The binder covers a mostly helical surface on a cation transporter from Gammaproteobacteria, where hydrophobic side chains lie among charged ones and short loops form the edges. The target sequence, which may be one domain of the protein, is: MNEINLEQVRAAMFTDPGVKAVDDLRLVPAKEHGRAIAATITVAAPSVDLDLVHAVTARVLADQFGIDQVMLCFNDPGPVPPPPTAAPLKKL

The binder is a 117-residue nanobody with the starting sequence: QVQLAESGGGLVQPGGSLRLSCSASGGTFRLGLMGWYRQAPGKQRELVASILLRRDSRTNYADSVKGRFTISRDNVEKRVYLEMNNLKPEDTAVYYCNAVGPRPDYWGQGTQVTVSS

Predicted starting complex, target first:
């Protein structure tokens, strides 16, 4: 828990089966104190409940890594492969 | 409003076994994860085990309980179990059920587990 291994964090984010891909995973400044991460998630299907994915992912990362804040942008899987980018966080 | 009810706590000798149960009621169809946390006197609340309420039922365990505790769920109802084997005095704590949905986490009232000779 003293250090965060982003490779391990990425692996844990696939715990929710609604997560198909994780891109732009990085540490970011937390609002008050603690640890925060940001990432872009491609969901497995249009029917995936984004709020639930966010909540489950946040709980998993808090439990395993002590991460206090999780900031997610979501890509629709659509008919084309989602491009991984270094774009700013946004919500679809 | 989701309500969580724990049962199965008690007093047991070292090396013994207990089975905790937690049932969720009231608006539970969007719950995605349930689990057990524990808090011993003077310590912070810590994860014991969690299980996805998804088809694959992926589980997660604290290192201190791996191989001794097993979390499982009822596929039909929003109910989870914690089978606790080879209990040690260090497992003495209040055990809380937790449920995760799109809203903030829901917590049970807690059930005492005491492991003492």

Residues are numbered sequentially along each chain, not by an antibody scheme. All structures and changes in binding described here are computed, and none is measured.

The site comprises a helical stretch of the target from D51 to Q64, the preceding loop around D49, and a neighboring segment from F14 to P17. The nanobody meets it with all three CDR loops and with framework residues Y37 and L47, which lie against the target's D63. Each variant is built on, and compared with, the best design so far, called the parent.

When D105E is applied in CDR3, contact with the target should strengthen. Aspartate and glutamate both form a salt bridge with the target's R59, so the type of interaction is unchanged. The extra methylene may let the carboxylate reach the arginine with less strain. This variant becomes the parent.

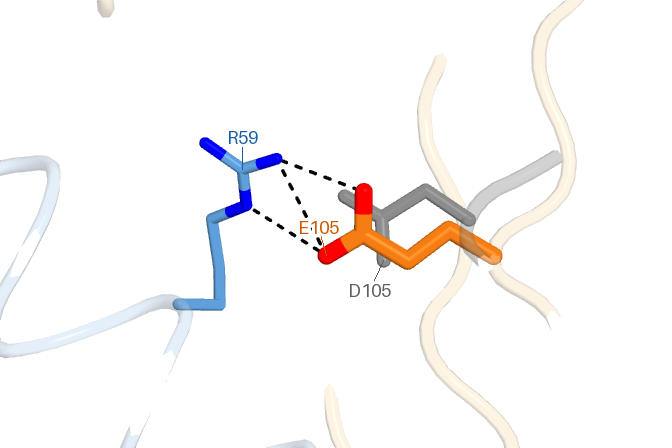
D105E beside target R59, with the old side chain in gray, the new one in orange and target residues in blue. These views use one predicted model apiece and draw its polar contacts as dashes; the text goes by what most predictions agree on, which may be fewer bonds.

The G32W, R54M, P102V variant binds the target far worse, probably, and has no reliable modelled pose. In the parent, G32 of CDR1 grazes the target's L52 and V56, and P102 of CDR3 rests on the target's D51 and L52. R54 of CDR2 forms a salt bridge with the target's D16 and lies across its P17 and L52. Added bulk, lost charge or a looser loop could each be responsible.

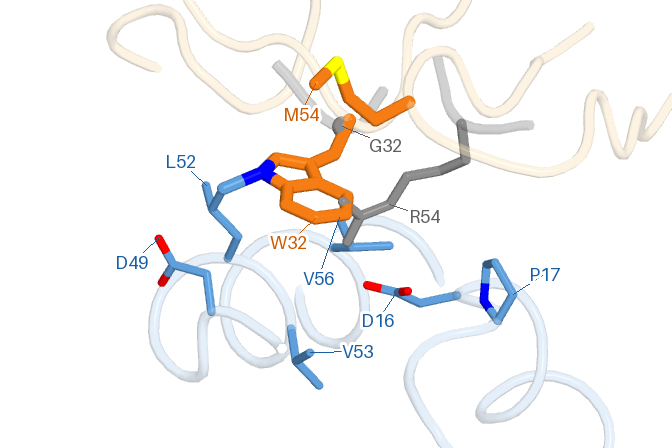
R54M and G32W near target D16, P17, L52 and V56.

The L33I, G101P, P104S variant's affinity for the target is estimated to be higher than the parent's. In CDR1, L33 packs against the target's R59, whereas I33 also reaches V56, which the binder's V100 no longer contacts. In CDR3, P101 skims the target's L52 and A55 as glycine did, and position 104 makes no lasting contact with either side chain. The binder's R103, however, gains a salt bridge with the target's D51. Moving the proline may reshape the loop, although no substitution can be credited alone. All three are carried forward.

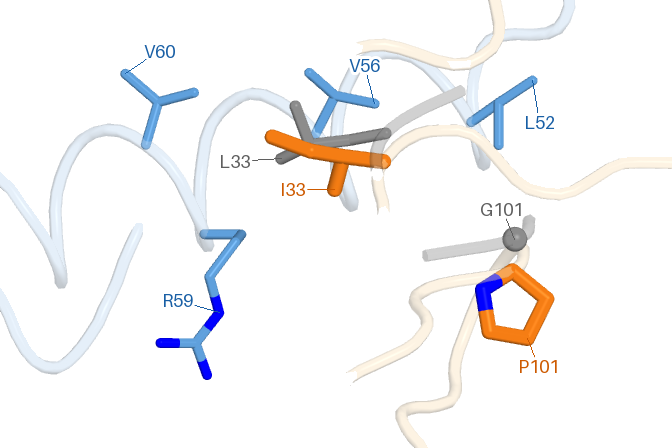
L33I and G101P near target L52, V56, R59 and V60.

When L52I and R54Q are applied in CDR2, contact with the target should weaken. The binder's I52 sits on the target's T15 as leucine did, but Q54 loses the salt bridge to D16 and only brushes the target's L52. The binder's R58 gains backbone hydrogen bonds to the target's F14 and T15 and packing on P17, apparently without making up the loss. The parent is retained.

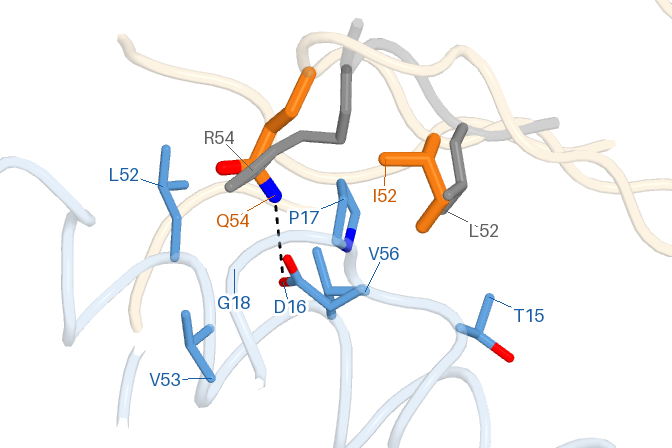
R54Q and L52I near target T15, D16, P17 and L52.

The R54P variant binds the target far worse, probably, and cannot be placed on it with confidence. Proline has neither the charge to pair with the target's D16 nor the length to lie across P17 and L52. Its constrained backbone may also distort CDR2.

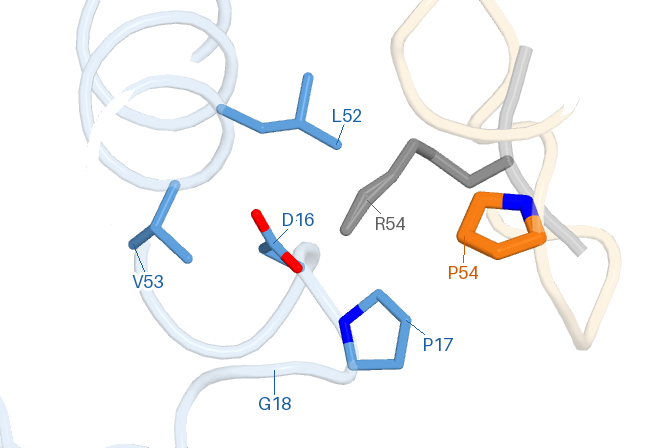
R54P near target D16, P17 and L52.

The P102Y variant's affinity is estimated to be far below the parent's, and no dependable pose emerges. This single change replaces the compact ring that rests on the target's D51 and L52. Tyrosine may be too large for that spot, or CDR3 may need proline to hold its shape.

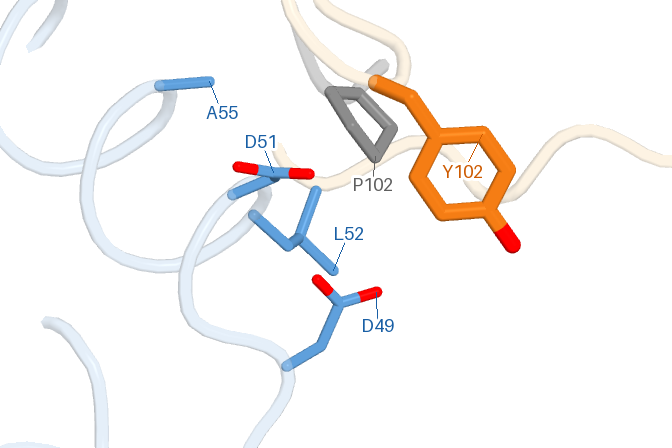
P102Y near target D49, D51, L52 and A55.

When R54N is applied, contact with the target should weaken. Asparagine only grazes the target's P17, giving up the salt bridge to D16 and the packing on L52. The complex still forms in the model, but a short, neutral side chain seems a poor substitute for arginine.

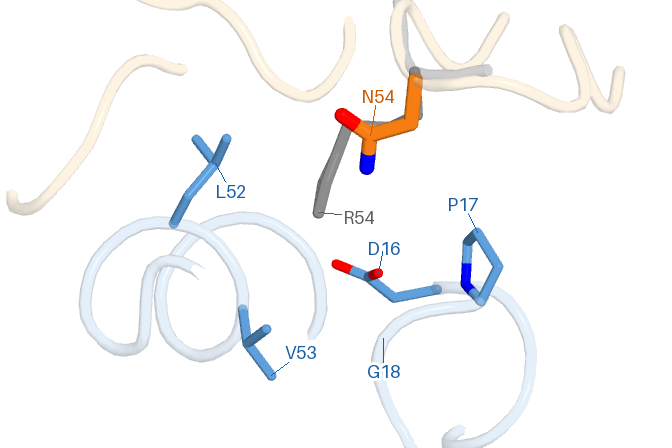
R54N near target D16, P17 and L52.

The R30A, L52I, P102R variant binds far worse, probably, with no well-defined pose. Alanine removes the salt bridge between R30 of CDR1 and the target's D49, and the binder's position 52, which packs on T15, changes shape. Arginine at 102 might be expected to suit the target's acidic D51, but it also displaces the proline. These effects cannot be separated.

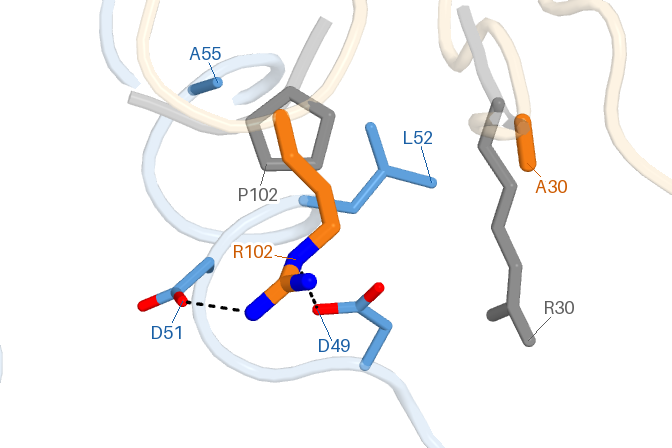
P102R and R30A near target D49, D51 and L52.

The R58W, P102I variant's affinity is estimated to be much lower than the parent's, and its placement is uncertain. Tryptophan replaces a CDR2 arginine that lies on the target's T15. Isoleucine keeps position 102 hydrophobic beside the target's D51 and L52 but lacks proline's backbone constraint. Either change could contribute.

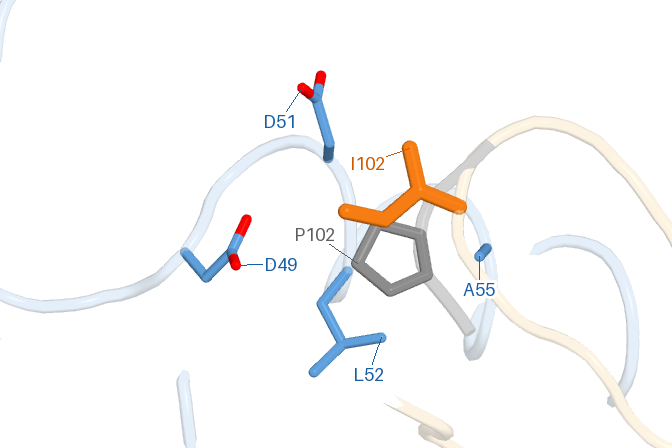
P102I near target D49, D51, L52 and A55.

When R30Y, G32I and P102D are applied, contact with the target should weaken sharply, and the model settles on no clear arrangement. Tyrosine cannot form the salt bridge to the target's D49, and isoleucine adds bulk where glycine passes close to its L52 and V56. Aspartate at 102 brings negative charge toward the target's D51, which is plausibly repulsive.

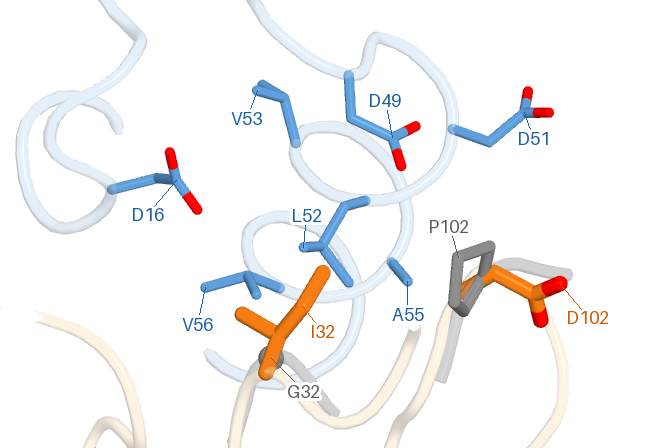
G32I and P102D, overlaid on the parent's pose, near target D49, D51, L52 and V56.

The R54S, D56T, P102Y variant binds far worse, probably, and also lacks a trustworthy pose. Serine removes the charge that pairs with the target's D16, while the binder's D56 in CDR2 has only a marginal contact with P17 to lose. P102Y alone already causes a large predicted loss, so little can be inferred about the other two substitutions.

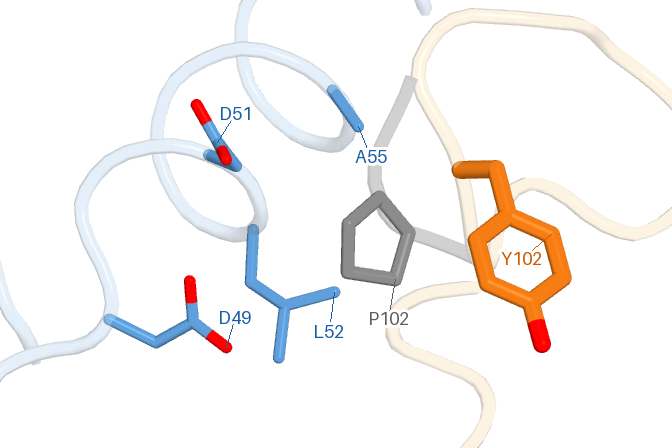
P102Y, overlaid on the parent's pose, near target D51, L52 and A55.

The R58K variant's affinity is estimated to be close to the parent's. Arginine packs on the target's T15, whereas lysine donates hydrogen bonds to the backbone of F14 and T15. Both side chains are long and positive, and the two ways of meeting this edge appear about equivalent. The parent keeps R58.

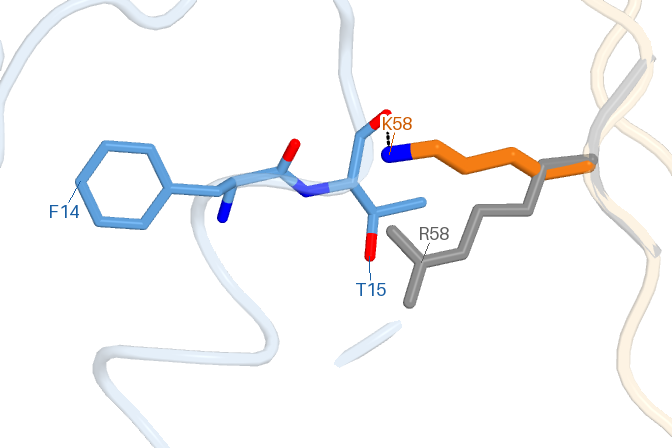
R58K beside target F14 and T15.

When V100W, P101A and R103Y are applied in CDR3, contact with the target should weaken greatly, and no convincing pose is found. V100 fits against the target's A55 and R59, where tryptophan may be too bulky. Alanine frees the backbone at 101, which lightly touches the target's L52 and A55, and tyrosine removes the charge paired with D51. The result does not single out any one of them.

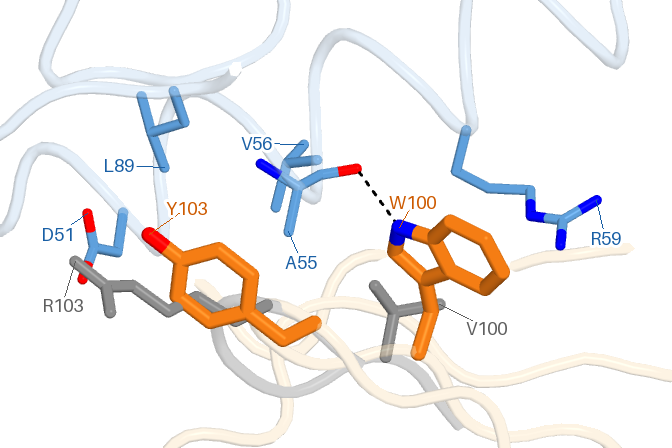
V100W and R103Y near target D51, A55, V56 and R59.

The L31T, R54Q, N98Y variant binds far worse, probably, and its position on the target is unresolved. L31 of CDR1 and N98 of CDR3 make only glancing contacts, with the target's L52 and R59 respectively. R54Q again removes the partner for D16, but it caused a smaller predicted loss when paired with L52I. The threonine or the bulky tyrosine may therefore add to the damage.

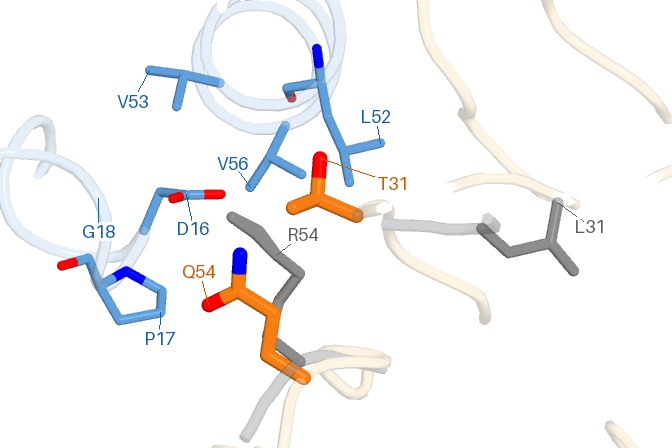
R54Q and L31T, overlaid on the parent's pose, near target D16, P17, L52 and V56.

The L31D, I33N, E105P variant's affinity is estimated to be far lower than the parent's, with no credible pose. Aspartate places a charge near the target's hydrophobic L52, and asparagine puts a polar group where isoleucine covers V56 and R59. Proline also removes the salt bridge to R59. Each is a plausible mismatch with the helix.

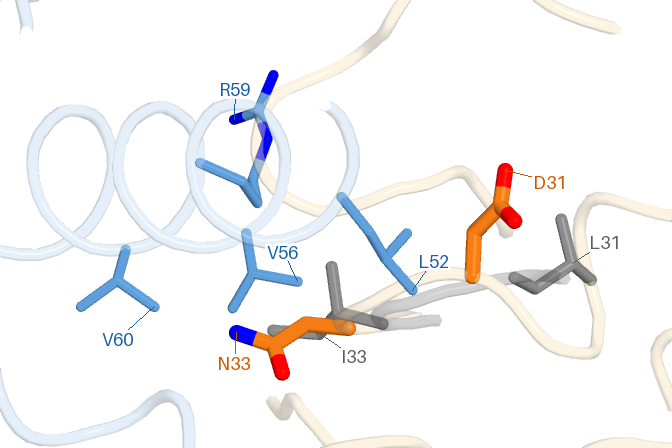
L31D and I33N, overlaid on the parent's pose, near target L52, V56, R59 and V60.

When R54L, R58L and E105G are applied, contact with the target should weaken severely, and the model offers no firm placement. The leucines could in principle pack near the target's P17 and T15, as the arginines do. However, the salt bridges to D16 and R59 both become impossible, which may account for the loss.

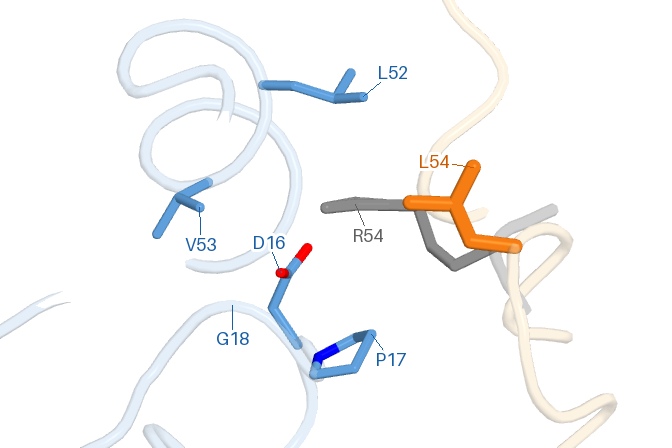
R54L, overlaid on the parent's pose, near target D16, P17 and L52.

The R54W variant binds far worse, probably, although it retains a modelled pose. Tryptophan packs on the target's D16, P17 and L52, covering the same patch as arginine without the salt bridge. The binder's R58 leaves T15, while its Y37 gains packing on R59. Coverage alone therefore seems insufficient, and a large neutral ring against an aspartate may be costly.

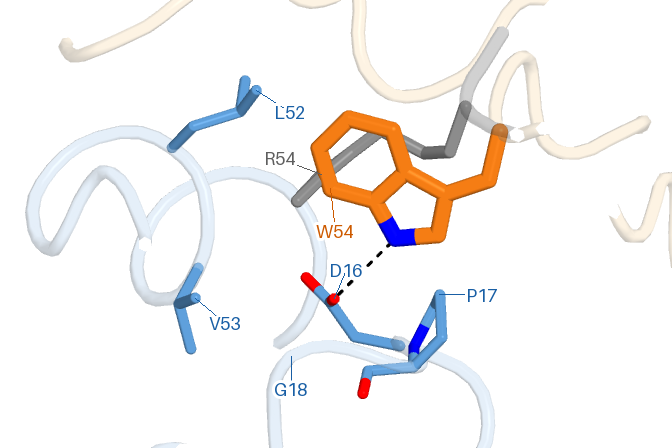
R54W near target D16, P17 and L52.

The R55T, R103Y variant's affinity is estimated to be higher than the parent's. Y103 replaces the salt bridge to the target's D51 with a hydrogen bond, and its ring packs against D51 and H54. In CDR2, R55 has no persistent contact and T55 just brushes the target's P17, while the binder's L52 and R54 both gain packing on V56. Tyrosine offers the more direct explanation, but the substitutions are not tested apart. Its presence here suggests that the earlier loss with V100W and P101A owed more to those changes. This variant becomes the parent.

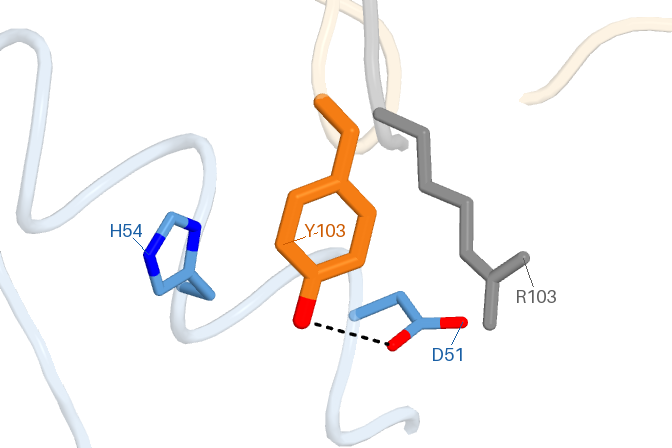
R103Y beside target D51 and H54.

When L31P, R58W and Y103R are applied, contact with the target should weaken. P31 grazes the target's L52 as leucine did, and W58 packs on T15 as arginine did. R103 restores the salt bridge and still packs on D51, but no longer contacts H54. The binder's R30 also loses packing on the target's L52, and R54 on V56. This is consistent with a preference for tyrosine at 103, without isolating it, and the parent is retained.

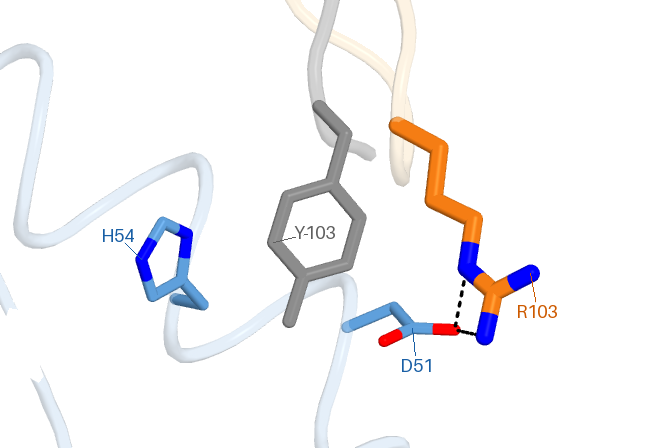
Y103R beside target D51 and H54.

The best design overall carries L33I, R55T, G101P, R103Y, P104S and D105E. It is predicted to bind far better than the starting nanobody, and its interface is modelled with confidence. Its sequence is: QVQLAESGGGLVQPGGSLRLSCSASGGTFRLGIMGWYRQAPGKQRELVASILLRTDSRTNYADSVKGRFTISRDNVEKRVYLEMNNLKPEDTAVYYCNAVPPYSEYWGQGTQVTVSS

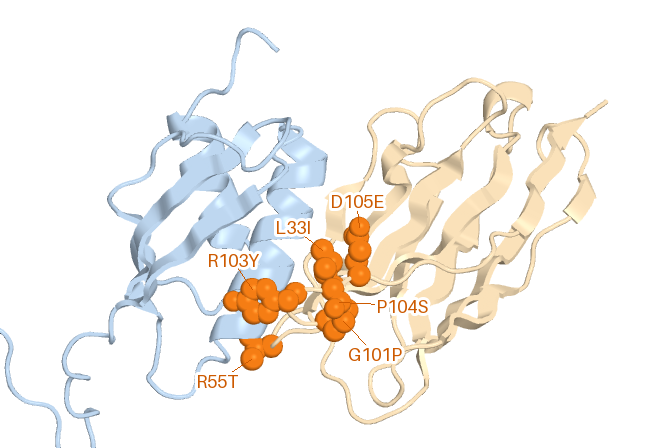
The final complex, with the target in pale blue, the binder in pale orange and side chains that differ from the start as orange spheres.

For this target, the predictions favor a binder that combines close packing on the helix with complementary charges around it. Arginine at binder position 54 has the strongest support, since it pairs with the target's D16 while lying across P17, L52 and V56, and every variant that replaces it fares worse. Glutamate is preferred to aspartate at 105, opposite the target's R59. R30 supplies a salt bridge to D49, although it is never changed alone.

On the helix, the favored binder side chains are compact and hydrophobic: I33 over V56 and R59, V100 over A55 and R59, and P102 over D51 and L52. Every variant lacking P102 loses a reliable pose, though only tyrosine is tested there singly. The best design adds tyrosine at 103, which can both hydrogen-bond to the target's D51 and pack on H54. At the edges, binder L52 and either arginine or lysine at 58 meet the target's T15, while the unaltered Y37 and L47 cover D63. The predictions argue against neutralizing position 54 or replacing P102 and, less firmly because the changes come in combination, against bulk at 32 or 100 and polar side chains at 31 or 33.